The target is a ribonuclease PIN domain-containing protein from the Asgard group: MINLGKQTNSTNSKKKNDSLPPEKVYVLDASAIYNGILARNLDGRKFIPECVVAEVEGMFRGEALIAEGYSQKDVFTMLPTDASFKRVNVSAKETGDIQELSECDCSVLAIALDLLEQDFTVEILSDDYDIQNLASFMSIPYSGVAWKGITRVYRYYWVCPACGMKSKQKMKRCIECGTPMKRKSRK

The starting design is a 63-residue minibinder: QIFAFPLNAEGLAEMRRVPAQIRRYVETSRPATGQDRRRLRQLQRALALMEGRVERQEARLAQ

Modelled complex:
């Protein structure tokens, strides 16, 4: 494994490292990069899922936005572990968001989990509502790049307003009566 | 195992080596369970992403 991720497993020592706080790192999604986060002088290592790099490079002027990070020594790309990716999918099912999040969106959360397991302090930078909502549910710190993020954790389900049929999976119409289903938050 | 690379040219050089290792594993792997098959598919997707980025950035650096 490459040695470019400083403060790997050594930060997990609770006995001898109490005098130094865990390093704060950032995970960036496509929305953050498109809004110019790499051009800002943000202190701290920044981790970008490989799929996000590919997504941004396919967007208008996306190559230039990625290139902003080429001269910086604290910008990294990263691939999620299978274990963390599975945990993200489980959480997305519990919130009802599994159909709203792409695999790449899930990689953002999965990479954040991987970094948390390496005892970093982690913050996701994203303006995407669905990423922010899942991060909040999973207790992963996040901030918007342009705007404040959401302030509450929601679990969602779908309910037929006519007959009360409920579903954890998104559906457009009730299979019992055909009435359009509504998304409803839990709690 | 965590795969993280600098975005710069040094990271690109390291990323060239990792796809070859993953490709060899994928080509010789004989998955026995549904979990093994899912892990293999995830590695194949990661390989495609890394190979794509290497190709695109090599084209830019050659110009």
């Amino acid at each position: 494994m490459i040695n470019l991720g400083k403060q790997t497993n050594s930060t997990n020592s609770k006995k001898k490292n109490d005098s130094l706080p865990p390093e704060k790192v950032y995970v960036l999604d496509a929305s953050a990069i498109y809004n110019g986060i790499l051009a800002r002088n943000l202190d701290g290592r920044k981790f970008i899922p490989e799929c996000v790099v590919a997504e941004v490079e396919g967007m208008f002027r996306g190559e230039a936005l990625i290139a902003e990070g080429y001269s910086q020594k604290d910008v990294f790309t990263m691939l999620p572990t299978d274990a963390s990716f599975k945990r993200v999918n489980v959480s997305a099912k519990e919130t009802g968001d599994i159909q709203e999040l792409s695999e790449c969106d899930c990689s953002v959360l999965a990479i954040a989990l991987d970094l948390l397991e390496q005892d970093f302090t982690v913050e996701i930078l994203s303006d995407d509502y669905d990423i922010q909502n899942l991060a909040s549910f999973m207790s992963i710190p996040y901030s918007g790049v342009a705007w404040k993020g959401i302030t509450r954790v929601y679990r969602y389900y779908w309910v037929c307003p006519a007959c009360g049929m409920k579903s954890k999976q998104k559906m457009k119409r009730c299979i019992e009566c055909g009435t359009p289903m509504k998304r409803k938050s839990r709690k | 195992q965590i795969f993280a690379f600098p975005l710069n040219a040094e990271g690109l050089a390291e990323m060239r080596r990792v796809p070859a290792q993953i490709r060899r594993y994928v080509e010789t792997s004989r998955p026995a369970t549904g979990q093994d098959r899912r892990r293999l598919r995830q590695l194949q997707r990661a390989l495609a992403l890394m190979e794509g980025r290497v190709e695109r950035q090599e084209a830019r650096l050659a110009q």

Nothing here is measured in a lab: both the structures and the effect of each edit come from computer predictions.

The binder's short first strand lies along target residues V75 to L79, joined to them by backbone hydrogen bonds. Its second helix runs past the target's L79 and on to a patch that mixes acidic residues (E50, E57, E63) with greasy and aromatic ones (V53, I66, Y70).

## P31D/Q57I

What happens when a loop proline becomes aspartate and a helix glutamine becomes isoleucine? With P31D/Q57I, predicted affinity increases sharply, and this mutant becomes the current lead.

Position 31 has no lasting contact with the target before or after. On the second helix, Q57 rests against the target's Y70, while I57 touches both Y70 and A67. A hydrocarbon side chain plausibly suits that ring and methyl group better than an amide does, though the paired edits cannot be credited separately. Elsewhere, the binder's A4, N8 and L43 pick up contacts with the target's F47, Y70 and L79, respectively.

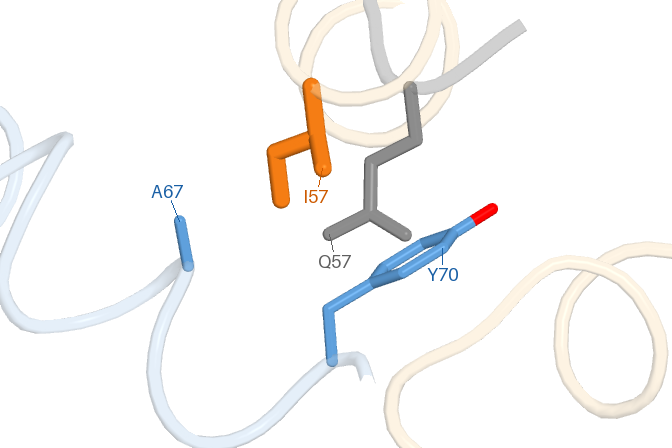
Q57I beside target A67 and Y70, with the old binder overlaid on the new pose; the old side chain is gray, the new one orange and target residues blue. Each close-up shows one of several predicted models, with close polar atoms joined by dashes; the text counts only contacts that most of the models share.

## I57E

Can position 57 carry a negative charge? I57E is predicted to bind far worse than the current lead.

The packing of I57 against the target's A67 and Y70 disappears, and the new glutamate sits near the target's own E57. Lost hydrophobic contact and repulsion between the two acids probably both contribute.

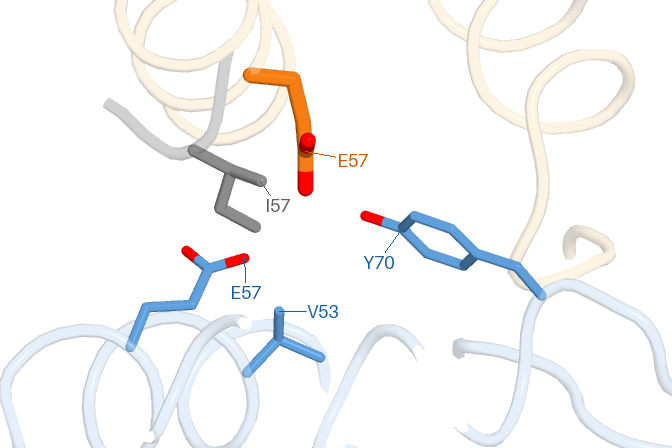
I57E near target V53, E57 and Y70, with the old binder overlaid on the new pose.

## L7T

How does threonine do just past the binder's strand? L7T brings a large predicted loss.

In the current lead, L7 nestles against the target's I66, G69 and V75 and makes a backbone hydrogen bond with V75. The mutant cannot be placed reliably on the target. Threonine, shorter and partly polar, probably cannot fill this greasy spot.

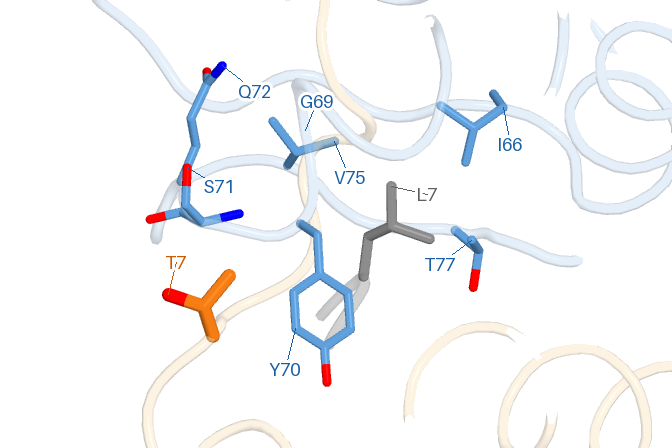
L7T overlaid on the earlier pose, with target I66, G69, Y70 and V75.

## A4T/N8P

What about editing the strand and the following loop together? Predicted affinity decreases steeply with A4T/N8P.

The binder's A4 normally touches the target's F47 and M78, and its N8 leans on Y70. No dependable complex emerges for the mutant. Threonine may crowd the first site, or proline may constrain the backbone next to L7; either edit could be responsible.

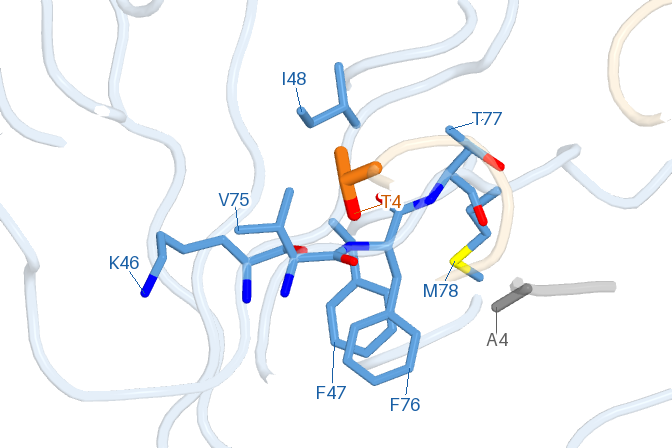
A4T overlaid on the earlier pose, with target F47, F76, T77 and M78.

## F5Y/V54W

Do larger aromatics suit the strand and second helix? F5Y/V54W is predicted to bind much worse.

In the current lead, F5 contacts the target's I2 and hydrogen bonds through its backbone to T77, while V54 meets the target's Y70. The mutant's position is uncertain. The added hydroxyl or the much bulkier tryptophan might disturb the fit, but their effects are entangled.

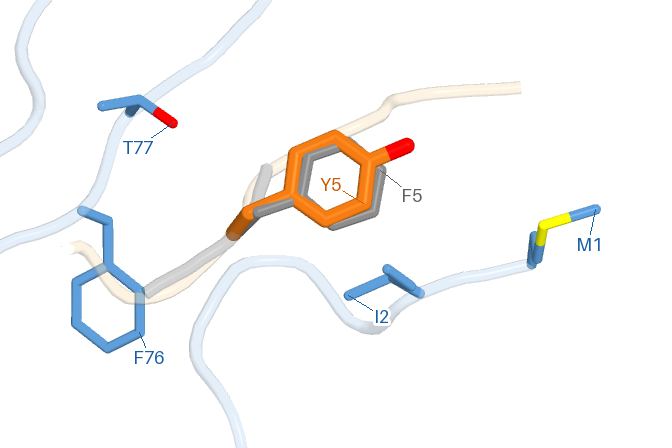
F5Y with target M1, I2, F76 and T77.

## A4G

Does position 4 need a side chain at all? A4G alone causes a large predicted loss.

Glycine removes the methyl group that touches the target's F47 and M78, and the binder no longer settles convincingly on the target. Glycine also makes a backbone more flexible, so the edit may both leave a gap and loosen the strand.

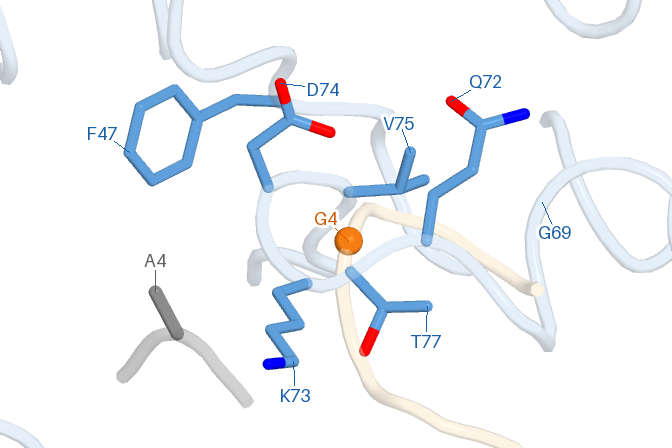
A4G overlaid on the earlier pose, with target F47, V75 and T77.

## N8I/I57W

What if two neighbours of the target's Y70 become larger hydrophobic residues? With N8I/I57W, predicted affinity falls a long way.

The binder's N8 and I57 both touch that tyrosine in the current lead, and I57 also reaches A67. There is no trustworthy arrangement of the mutant to compare. Tryptophan may be too big here, although N8I could equally be the cause.

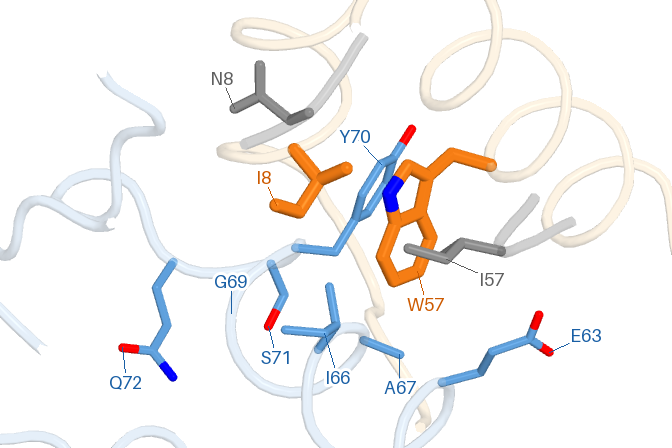
N8I/I57W overlaid on the earlier pose, with target I66, A67, G69 and Y70.

## A4Q/F5L

How does the strand respond to a longer side chain at 4 and a smaller one at 5? A4Q/F5L gives a large predicted loss.

Q4 still touches the target's F47 and M78. L5 keeps the backbone pairing with the target's T77 but lacks phenylalanine's contact with the target's I2. The whole binder shifts, bringing its D36 near the similarly charged target D82. The strand may be accommodating a poorer fit, though neither edit can be singled out.

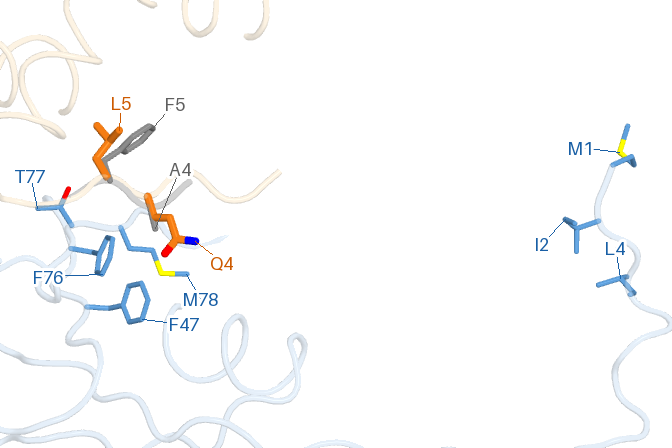
A4Q/F5L with target I2, F47, T77 and M78.

## R53Y

Can a ring stand in for arginine on the second helix? R53Y is predicted to bind far worse.

In the current lead, R53 forms salt bridges with the target's E50 and E57 and lies against V53. The mutant has no well-defined placement. Tyrosine offers packing surface but no positive charge, which is probably what these two acids call for.

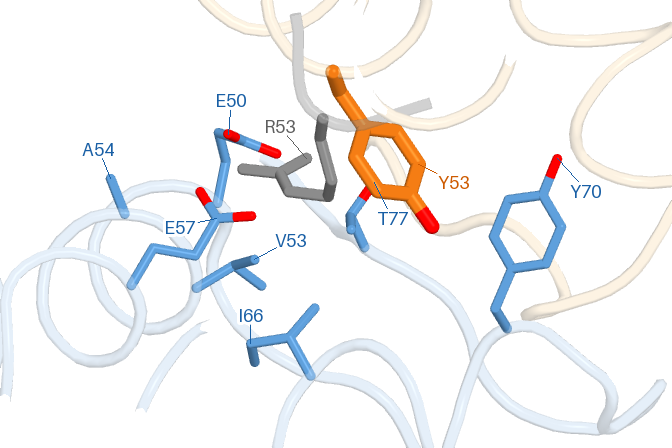
R53Y overlaid on the earlier pose, with target E50, V53 and E57.

## F5I

What does isoleucine do at position 5? Predicted affinity decreases greatly with F5I.

I5 preserves the backbone pairing with the target's T77 but loses the contact with the target's I2. The binder's A4 also parts from target F47, and a new salt bridge between binder E10 and target K73 does not compensate. Phenylalanine's size and flat shape seem to help seat the strand.

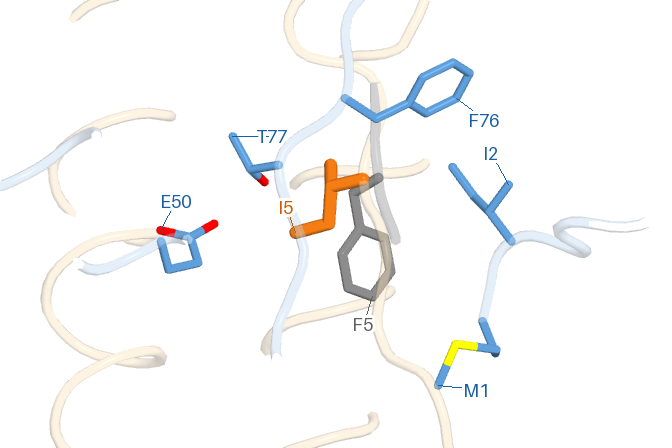
F5I with target M1, I2, F76 and T77.

## P6E

Does the strand's proline matter? P6E leaves predicted affinity about the same, and the current lead stays.

Both P6 and E6 rest against the target's F76. Glutamate's methylene groups can probably supply that contact while its charge stays in water.

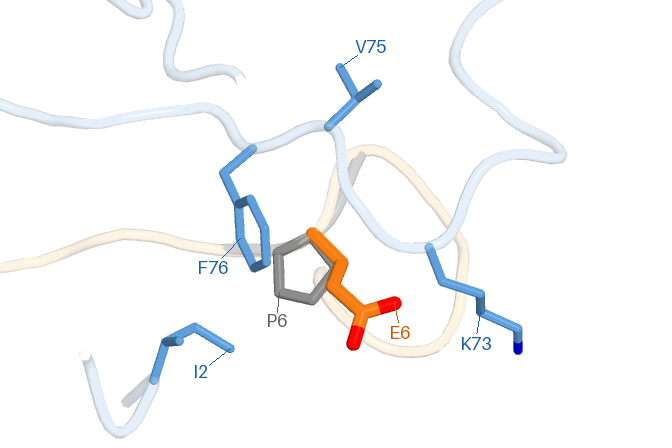
P6E with target K73, V75 and F76.

## Q1F/A4L

What comes of adding hydrophobic bulk at the binder's N-terminus? Q1F/A4L produces a large predicted loss.

Q1 contacts the target's M1, whereas F1 only grazes target T81. Leucine at position 4 keeps the target's F47 and M78 and also reaches its L4 and F76. Extra packing is therefore no guarantee of a predicted gain. The contacts do not clearly explain this result or say which edit drives it.

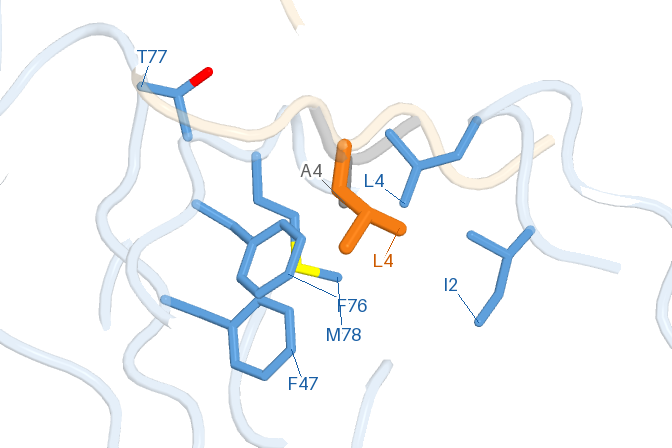
A4L with target L4, F47, F76 and M78.

## E14A/L43R

How does removing an acid from the first helix and adding a base to the second play out? E14A/L43R is predicted to bind much worse.

In the current lead, E14 touches the target's I2 and L43 sits against the target's L79. The mutant's placement is unreliable. A charge beside that leucine is a plausible problem, but shortening E14 may matter too.

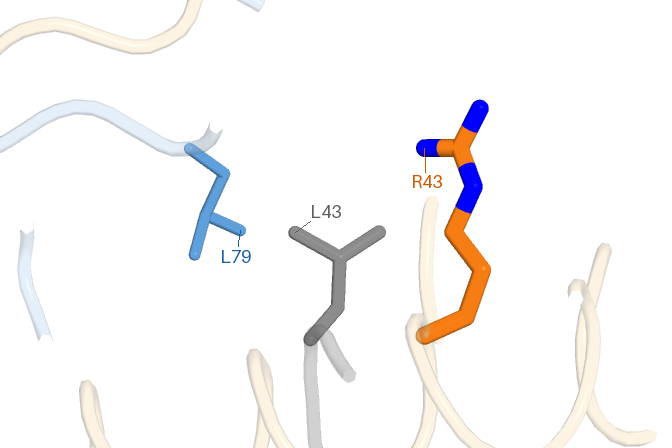
L43R overlaid on the earlier pose, with target L79.

## R53N

Can a small polar residue serve at position 53? With R53N, predicted affinity drops sharply.

Asparagine is neutral and too short to reproduce arginine's bridges to the target's E50 and E57, and no convincing complex forms. Together with R53Y, this suggests that neither a ring nor an amide replaces a long, positive side chain.

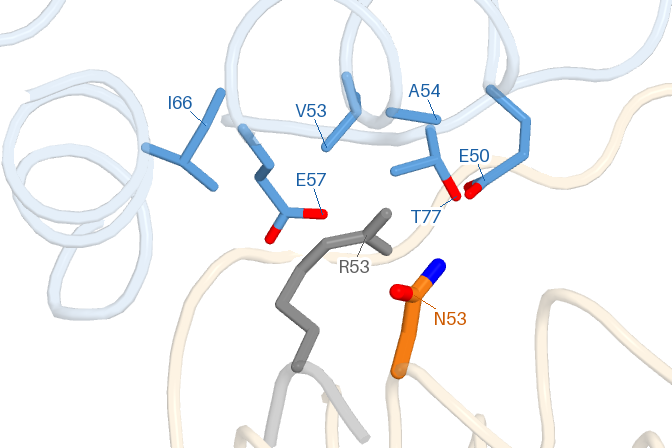
R53N overlaid on the earlier pose, with target E50, V53 and E57.

## Q35E

What does an acid do early in the second helix? Q35E yields a predicted gain and becomes the current lead.

Q35 just brushes the target's D82, while E35 has no consistent target contact. Farther away, the binder's R60 gains a contact with target A64, and its L7 loses one with target G69. These contacts offer no clear explanation. An acid near a helix's N-terminus can stabilize it, but that is conjecture here.

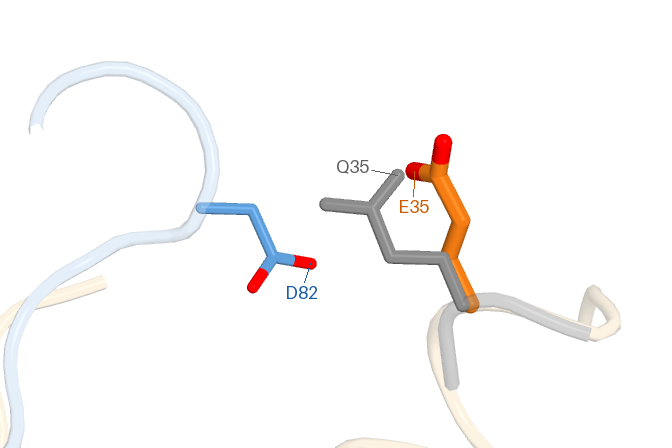
Q35E with target D82.

## The resulting design

The best design overall carries P31D/Q35E/Q57I and is predicted to bind far better than the start, with a confidently modelled interface: QIFAFPLNAEGLAEMRRVPAQIRRYVETSRDATGEDRRRLRQLQRALALMEGRVERIEARLAQ

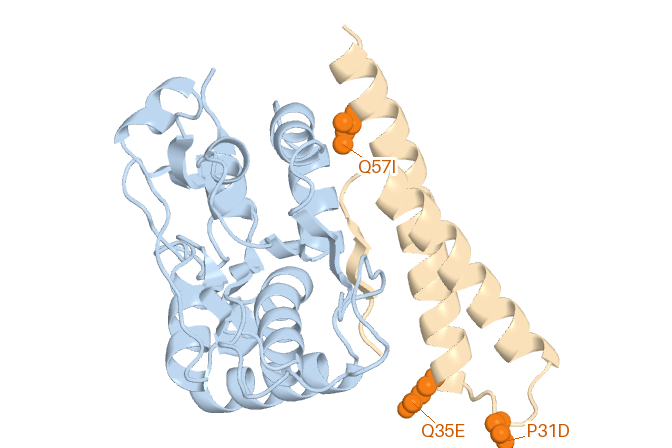
The final complex, with the target pale blue, the binder pale orange and side chains that differ from the start as orange spheres.

The predictions favor a binder whose F3, F5 and L7 pair through their backbones with the target's L79, T77 and V75. Along that stretch, they prefer alanine at 4 against target F47 and M78, phenylalanine at 5, and leucine at 7 against target I66 and V75. Position 6 accepts proline or glutamate.

On the second helix, they favor arginine at 53 between the target's E50 and E57, and a medium-sized hydrophobic residue at 57 against target A67 and Y70. The binder's R56 and R60 add salt bridges to the acidic patch, its L43 covers target L79, and its V54 and L61 meet target Y70, though none of these is tested alone. Away from steady contact, glutamate is preferred to glutamine at 35.

The predictions argue against glycine at 4, isoleucine at 5, threonine at 7, a neutral residue at 53 and an acid at 57. Extra bulk at 4, 54 or 57 also looks risky, though that evidence comes only from paired edits.